# Substitutions at the interface of an antibody Fv designed against RimM

The starting design was an antibody Fv modelled against the PRC barrel domain of the ribosome maturation factor RimM from Bacillus cytotoxicus. None of the antibodies described here was made or assayed; all structures and effects on binding are computed predictions.

Target sequence: EGEYYYHEVIGCKVVTENGEELGTITEILSPGANDVWVIKRPKGQDLLIPYIDDIVLQVNVEQKQVTIHVMEGL

Starting design: VH: QVQLVQSGAEVKKPGASVKVSCKAFGYTFTNYIIHWVRQAPGQGLEWVGWIVPIVGATRYAQKFQGRVTMTRDTSISTAYMELSRLRSDDTAVYYCARASLYNPNELDSWGQGTMVTVSS VL: DIQMTQSPSSVSASVGDRVTIACQASQYIDKNLNWYQQRPGKAPQLLIYKADSLQSGVPSRFSGSGSGTDFTLTINSLQPEDFATYYCQQYGVYPSTFGGGTKLEIK

The two are predicted to dock like this:
């Protein structure tokens, strides 16, 4: 129920609400209750995306795509 | 104005623990990452780890795994680093520094540092 | 871990000089490199990010260049306040690592 195995998430393309493509999930940091997804970009450093409802809006494992809300301050 | 204010200097004996605090001002604490970096006297910079305050996720350098714990209290915009089983080569200035989630390795604001001295 | 080698370990120069500091990565890191300035007794400050982008509030006499494995920090028209130690930091490969530093002394 909103839980995903690592194999289902690794390799997903990450896009913003506006359709901007940010990169691909390459690693999941699992320190306990909440994960942080590591997104490799074509240019620039990796992004750290907390897996919480306010940030991760949609996960489509069939299409290998995740939609996120870009927080201000970034 | 962004500012990170750290707790004061500590003197500890080998085997003890130390907990250093880092209070954030002038920005939304939960929108950024807090790194901890140390500097032994006369030496360069060494990364200890980071915490993502909004969720409490942490990552530590391998050499500190098992001895370091990073926490935070979002209600007072404060991050903490606790280092246990101290030994003399842990003597260093410990800095907190922030970075954005989109540029998580760009340490754009640093605390003033906390000197931790470990001596017999 | 990627080793970052800075050279020279120290340099002396006069006010008004142009100074170049080098940083070399043991592996390809693209432009994933920052430069920091640390004045004596103070915390480090970010000068340059992404190899060549100037951090807000940093004087334009500072510039960075490089990609891949070889990077330079250049200070044009050295000023007395530039006396400091300079560190590079790579973040192209986890874990992020710092160079050993270059101490800049003003004659």
């Amino acid at each position: 129920e909103g839980e995903y195995y690592y194999h289902e998430v690794i390799g997903c393309k990450v896009v913003t609400e506006n359709g901007e493509e940010l990169g691909t999930i390459t690693e999941i940091l699992s320190p306990g209750a909440n994960d942080v997804w590591v997104i490799k970009r074509p240019k620039g450093q990796d992004l750290l995306i907390p897996y919480i409802d306010d940030i991760v809006l949609q996960v489509n494992v069939e299409q290998k795509q995740v939609t996120i809300h870009v927080m201000e301050g970034l | 104005q962004v500012q990170l204010v750290q707790s004061g200097a500590e003197v500890k004996k080998p085997g003890a623990s130390v907990k250093v605090s880092c209070k954030a001002f002038g920005y939304t604490f939960t929108n950024y990452i807090i790194h901890w970096v140390r500097q032994a006297p006369g030496q360069g910079l060494e990364w200890v780890g980071w915490i993502v305050p909004i969720v409490g996720a942490t990552r530590y350098a391998q050499k500190f795994q098992g001895r370091v714990t990073m926490t935070r209290d979002t209600s007072i915009s404060t991050a903490y680093m606790e280092l246990s089983r101290l030994r003399s080569d842990d003597t260093a200035v410990y800095y907190c520094a922030r970075a954005s989630l989109y540029n998580p390795n760009e340490l754009d604001s640093w605390g003033q540092g906390t000197m931790v001295t470990v001596s017999s | 871990d990627i080793q970052m080698t800075q050279s020279p370990s120290s340099v002396s120069a006069s006010v008004g000089d142009r100074v170049t500091i080098a940083c070399q990565a043991s592996q390809y890191i693209d432009k994933n490199l920052n430069w920091y300035q640390q004045r004596p007794g103070k915390a480090p400050q970010l000068l340059i990010y992404k190899a060549d982008s100037l951090q807000s509030g940093v004087p334009s006499r500072f510039s960075g260049s490089g990609s891949g494995t070889d990077f330079t920090l250049t200070i044009n028209s050295l000023q007395p306040e530039d006396f400091a130690t300079y560190y590079c930091q790579q973040y192209g490969v986890y874990p992020s690592t710092f160079g050993g530093g270059t101490k800049l002394e003003i004659k």

Residues are numbered sequentially along each chain, not by an antibody scheme. The Fv met the target mainly through its heavy chain. In CDR-H3, Leu101 formed a backbone-to-backbone hydrogen bond with target Leu48, Tyr102 lay against target Leu47 and Leu74, and residues 103 to 106 gathered around target Gln45, joined by light-chain Tyr91. In CDR-H2, Trp50 covered target Leu29 and Leu48, Ile54 rested on target Pro50 and Ile52, and Arg59 formed a salt bridge with target Glu27. CDR-H1 reached target Leu48, Met71 and Gly73. Each mutant was built on and compared with the template, meaning the best design up to that point.

1. Heavy-chain Ala57Val left predicted binding essentially unchanged. The alanine, in CDR-H2, had only grazed target Val36, whereas valine rested against both Val36 and Pro31. The added nonpolar contact brought no evident benefit, and the starting design remained the template.

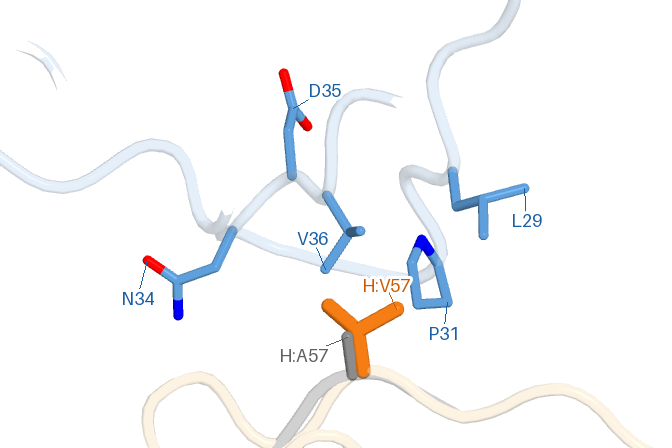
Heavy-chain Ala57Val near target Pro31 and Val36, with the old side chain in gray, the new one in orange and target residues in blue. Here and below, any dashes link polar atoms that lie close in one sampled model; a bond that most other predictions lack is treated as absent in the text.

2. Heavy-chain Asn103Pro was predicted to weaken binding. The asparagine, in CDR-H3, had lain against target Gln45 and hydrogen-bonded to it, while the proline could not be placed reliably. Proline lacks the side-chain amide and restricts the backbone, either of which may have unsettled the loop. Asparagine was retained.

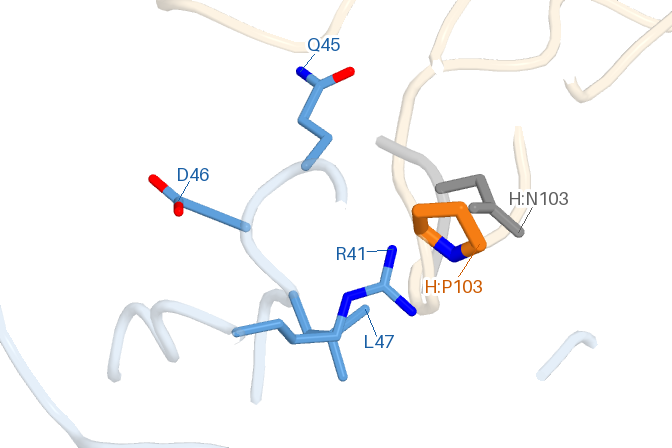
Heavy-chain Asn103Pro with target Arg41, Gln45, Asp46 and Leu47.

3. With heavy-chain Glu106Asp, predicted binding was improved. Both acids at this CDR-H3 position hydrogen-bonded to target Gln45, so the contacts did not explain the gain. Aspartate is shorter by one methylene group and may have held the same bond with less loss of conformational freedom. This mutant became the template.

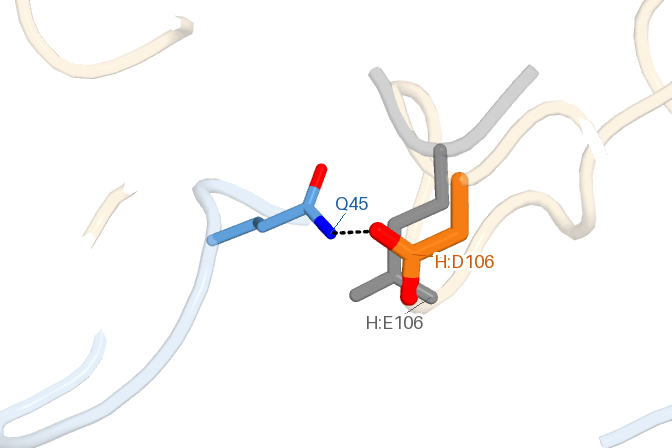
Heavy-chain Glu106Asp beside target Gln45.

4. Heavy-chain Tyr102Val, in CDR-H3, was predicted to strengthen binding. In the template, tyrosine contacted target Leu47, Val70 and Leu74 and hydrogen-bonded to the backbone of Met71. Valine gave up that bond and the Val70 contact but settled among target Leu47, Met71, Gly73 and Leu74, and its backbone kept a hydrogen bond to target Arg41. Nearby, heavy-chain Asn31 and Tyr32 lost their contacts with target Met71 and Gly73, respectively. The bulky, rigid ring may have been an awkward fit beside the target's C-terminal loop. The substitution was carried forward with Asp106.

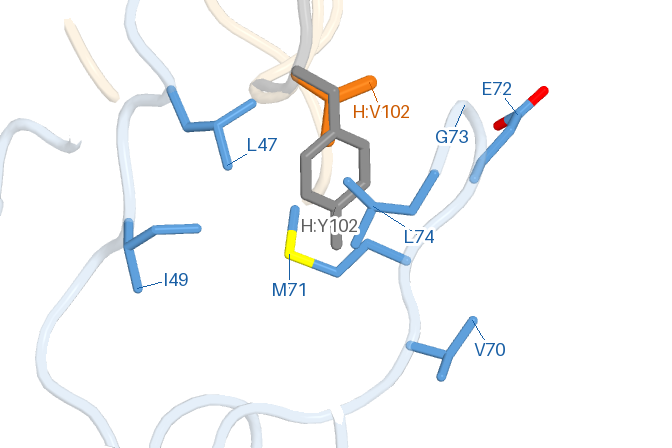
Heavy-chain Tyr102Val with target Leu47 and the segment from Val70 to Leu74.

5. Heavy-chain Ala57Val, repeated on the new template, reduced predicted binding and was discarded. Here alanine already sat against target Val36, and valine added a contact with target Ser30. CDR-H2 may now have had less room for a branched side chain, which would explain how a previously neutral substitution became costly.

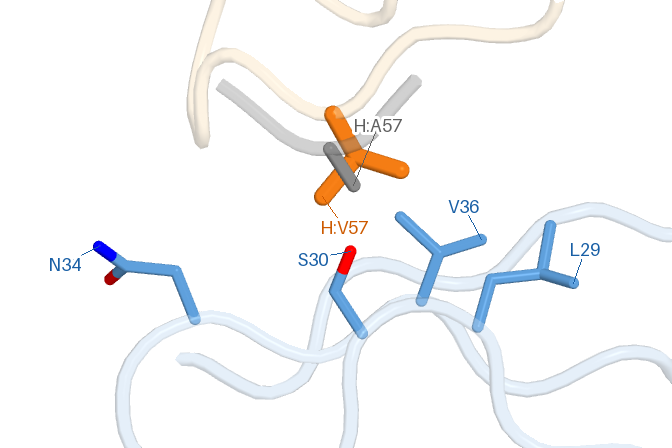
Heavy-chain Ala57Val with target Leu29, Ser30, Asn34 and Val36.

6. Predicted binding was reduced by heavy-chain Tyr32Asp. The tyrosine, in CDR-H1, had hydrogen-bonded to target Glu72, whereas aspartate made no lasting contact with the target. Losing that bond and placing a negative charge near a glutamate may both have contributed. The template kept its tyrosine.

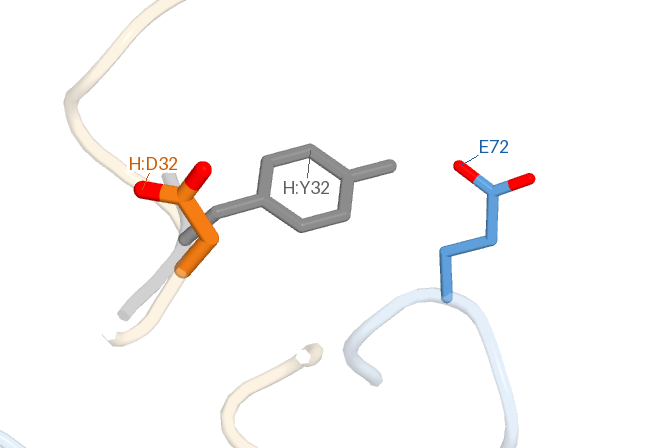
Heavy-chain Tyr32Asp and target Glu72.

7. Heavy-chain Trp50Tyr was predicted to weaken binding and was not adopted. Either ring at this CDR-H2 position lay against target Leu29 and Leu48, so the local contacts offered no explanation. Heavy-chain Leu101 did lose its contact with target Met71, suggesting an indirect effect on how CDR-H3 was seated.

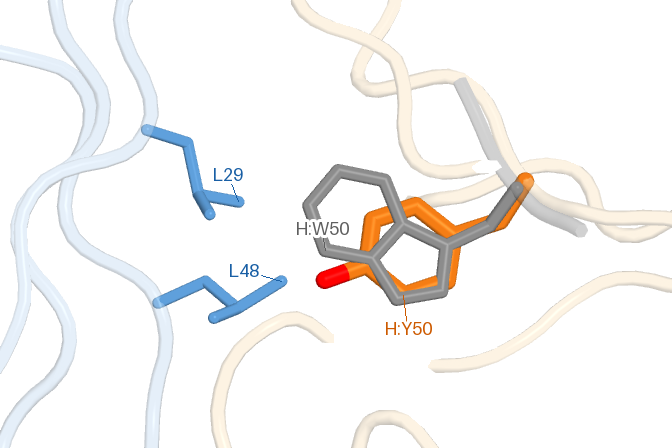
Heavy-chain Trp50Tyr with target Leu29 and Leu48.

8. Heavy-chain Leu101Ile greatly reduced predicted binding. Leucine at this CDR-H3 position had fitted against target Leu48, Pro50 and Met71. Isoleucine preserved the backbone hydrogen bond with Leu48 but packed only against Met71. Because the two residues are isomers, the loss pointed to shape: branching at the β-carbon, next to the backbone, probably kept the side chain from covering Leu48 and Pro50. Leucine stayed in the template.

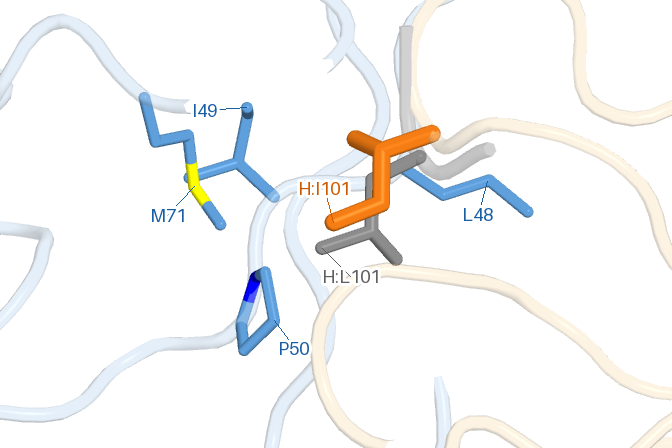
Heavy-chain Leu101Ile with target Leu48, Ile49, Pro50 and Met71.

9. Predicted binding was improved by heavy-chain Val102Arg. Arginine lacked valine's contacts with target Leu47 and Met71, but it stayed against Leu74 and gained a salt bridge with Glu20 and a backbone-to-backbone hydrogen bond with Gly73. The backbone bond to target Arg41 persisted, although the two positive charges now lay close together. In CDR-H1, Thr28 and Asn31 gained hydrogen bonds to target Glu72 and Tyr32 regained target Gly73, while heavy-chain Leu101 lost target Met71. The long side chain could apparently pass over nonpolar surface to reach an acid, and the new polar bonds presumably outweighed the repulsion and lost packing. This mutant became the template.

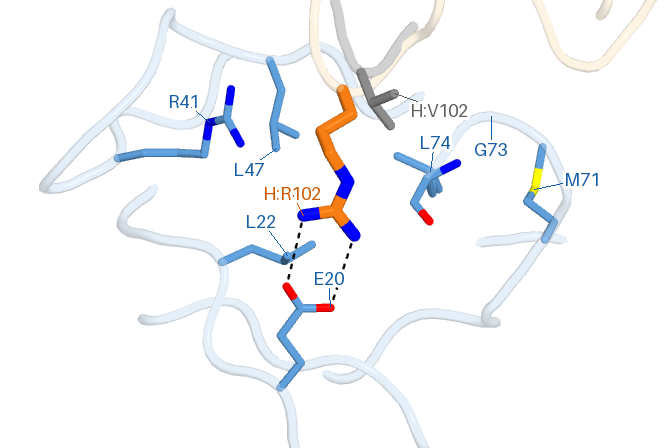
Heavy-chain Val102Arg with target Glu20, Arg41, Leu47, Gly73 and Leu74.

10. Heavy-chain Asn105Leu was predicted to weaken binding. The asparagine, in CDR-H3, had hydrogen-bonded to target Gln45 through both its backbone and its side chain. Leucine kept only the backbone bond and added no packing in exchange, which probably accounted for the decline. The substitution was dropped.

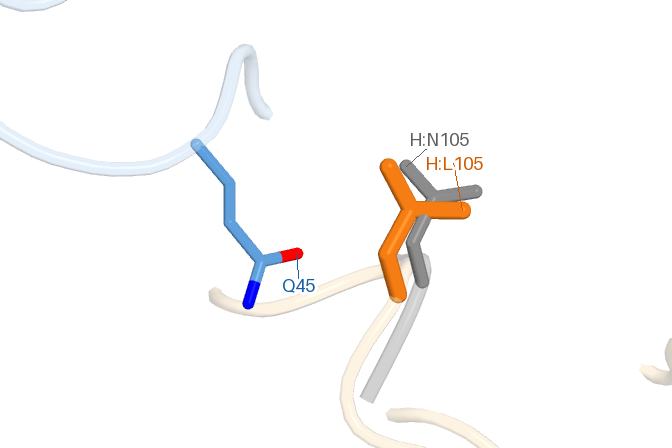
Heavy-chain Asn105Leu beside target Gln45.

11. With heavy-chain Leu101Met, predicted binding was reduced. Leucine in this template contacted target Leu48, Pro50 and Leu74. Methionine held the backbone bond and the Pro50 contact, but exchanged packing against Leu48 and Leu74 for Met71. Its flexible, unbranched chain seemed only a partial replacement for leucine, which was retained.

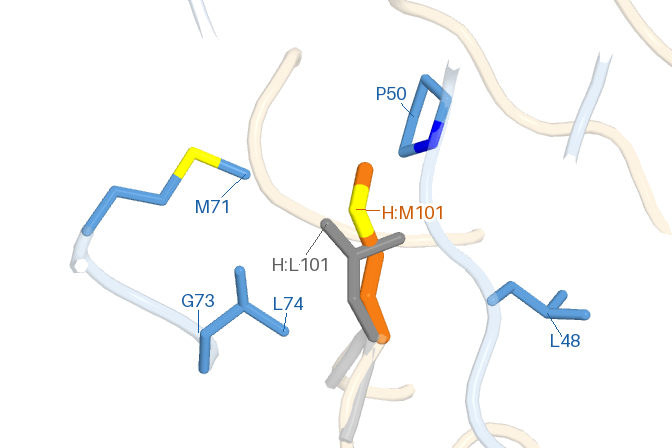
Heavy-chain Leu101Met with target Leu48, Pro50, Met71 and Leu74.

12. After heavy-chain Thr28Val, predicted binding was about the same. Valine, similar in shape but without a hydroxyl, lost the hydrogen bond from this CDR-H1 position to target Glu72 and merely brushed that residue. The bond was apparently worth little, perhaps because water could replace it. The template stood.

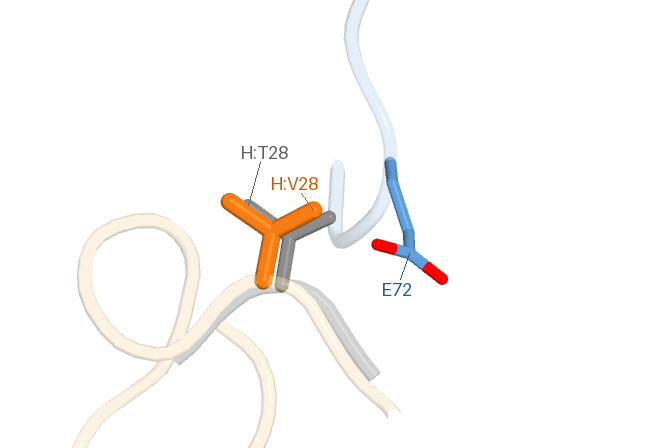
Heavy-chain Thr28Val and target Glu72.

13. Heavy-chain Trp50Val left predicted binding largely unchanged. Unlike tryptophan, which covered target Leu29 and Leu48, valine had no persistent target contact. Heavy-chain Ile33 also lost target Leu48, and heavy-chain Val55 lost target Pro50. In return, heavy-chain Val52 met target Val36 and heavy-chain Asn31 gained a hydrogen bond to target Glu72. These adjustments may have offset the losses; taken with the tyrosine mutant, they suggested that the response of the surrounding loops mattered more than an aromatic ring here. The substitution was not carried forward.

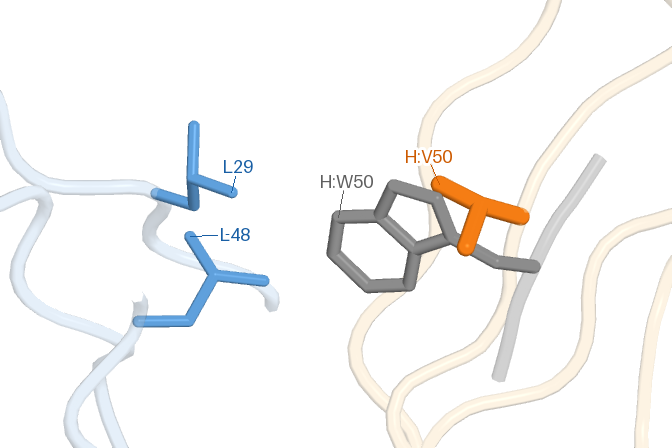
Heavy-chain Trp50Val with target Leu29 and Leu48.

14. Predicted binding was essentially unchanged by heavy-chain Asn31Thr. Like asparagine, threonine at this CDR-H1 position touched target Met71 and hydrogen-bonded to the backbone of Glu72, although it no longer packed against the latter. Either small polar residue seemed adequate, and the template was left as it was.

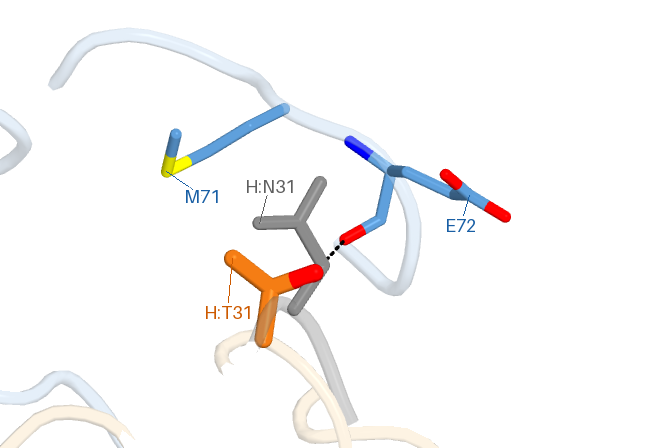
Heavy-chain Asn31Thr with target Met71 and Glu72.

15. Heavy-chain Leu101Val was predicted to weaken binding severely and was rejected. No reliable placement emerged for valine, so its contacts could not be compared with those of leucine on target Leu48, Pro50 and Leu74. Being both shorter and β-branched, it was probably unable to span that surface.

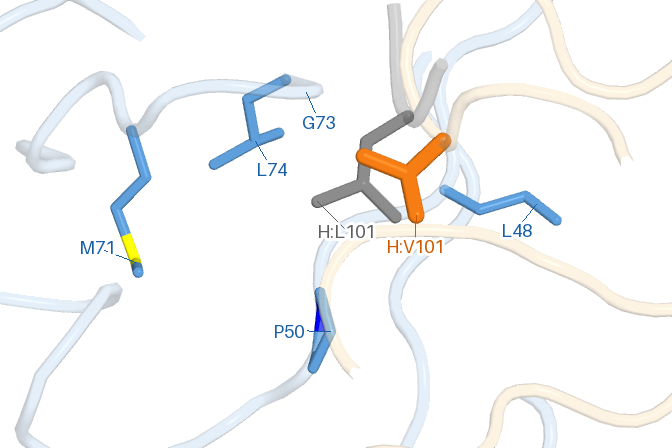
Heavy-chain Leu101Val with target Leu48, Pro50, Met71 and Leu74.

16. Heavy-chain Leu101Ile, now alongside Arg102, again reduced predicted binding sharply. Isoleucine kept the backbone bond with target Leu48 and added one with Gly73, but lost all of leucine's packing against Leu48, Pro50 and Leu74. Heavy-chain Asn103 also ceased to rest on target Gln45. New contacts from heavy-chain Thr28 to target Glu72 and from heavy-chain Ala57 to target Pro31 did not compensate. Extra hydrogen bonds appeared to be no substitute for the nonpolar fit, and leucine was kept.

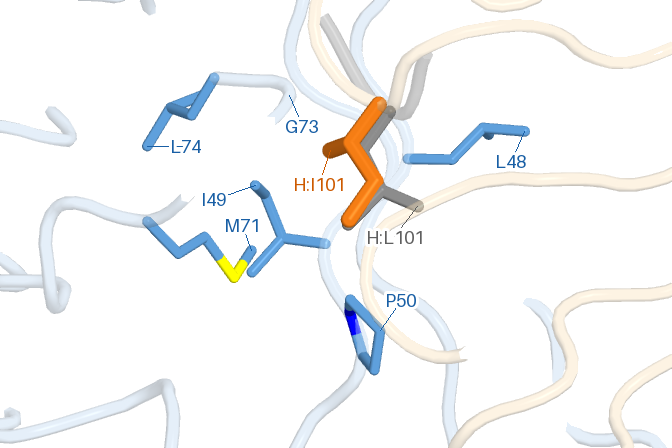
Heavy-chain Leu101Ile with target Leu48, Pro50, Gly73 and Leu74.

The best design was mutant 9, which differed from the start by heavy-chain Glu106Asp and Tyr102Arg, the latter reached by way of valine. Its predicted binding was greatly improved over the starting design, and its interface was modelled with moderate confidence.

Final design: VH: QVQLVQSGAEVKKPGASVKVSCKAFGYTFTNYIIHWVRQAPGQGLEWVGWIVPIVGATRYAQKFQGRVTMTRDTSISTAYMELSRLRSDDTAVYYCARASLRNPNDLDSWGQGTMVTVSS VL: DIQMTQSPSSVSASVGDRVTIACQASQYIDKNLNWYQQRPGKAPQLLIYKADSLQSGVPSRFSGSGSGTDFTLTINSLQPEDFATYYCQQYGVYPSTFGGGTKLEIK

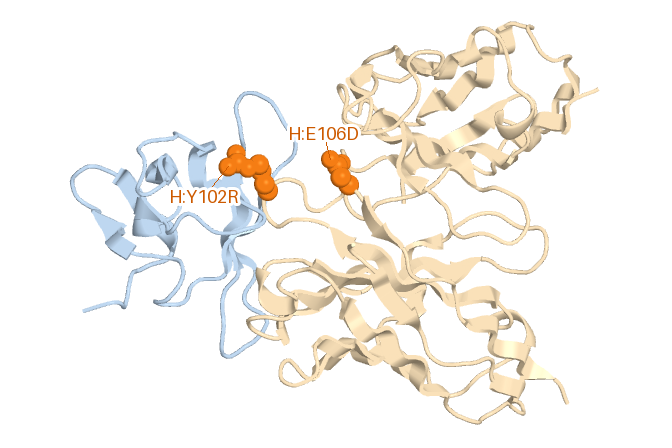
The final complex, with the target in pale blue, the Fv in pale orange and the side chains introduced by heavy-chain Tyr102Arg and Glu106Asp as orange spheres.

The predictions favored a binder anchored by CDR-H3. Heavy-chain position 101 called for leucine, with its backbone paired to target Leu48 and its side chain spread over Leu48, Pro50 and Leu74. At heavy-chain position 102, valine was preferred to tyrosine, and arginine, which reached target Glu20, was preferred to both. Target Gln45 was best served by short polar side chains, namely heavy-chain Asn103, Asn105 and Asp106. Heavy-chain positions 28 and 31 tolerated conservative changes, and position 50 accepted valine without gain. The salt bridge from heavy-chain Arg59 and the light-chain contacts were never varied, so their contribution remained unknown.

The predictions argued most strongly against β-branched residues at heavy-chain position 101, and less strongly against methionine there. Elsewhere in the heavy chain, they disfavored proline at 103, leucine at 105, aspartate at 32 near target Glu72, tyrosine at 50, and valine at 57 once alanine already rested against the target.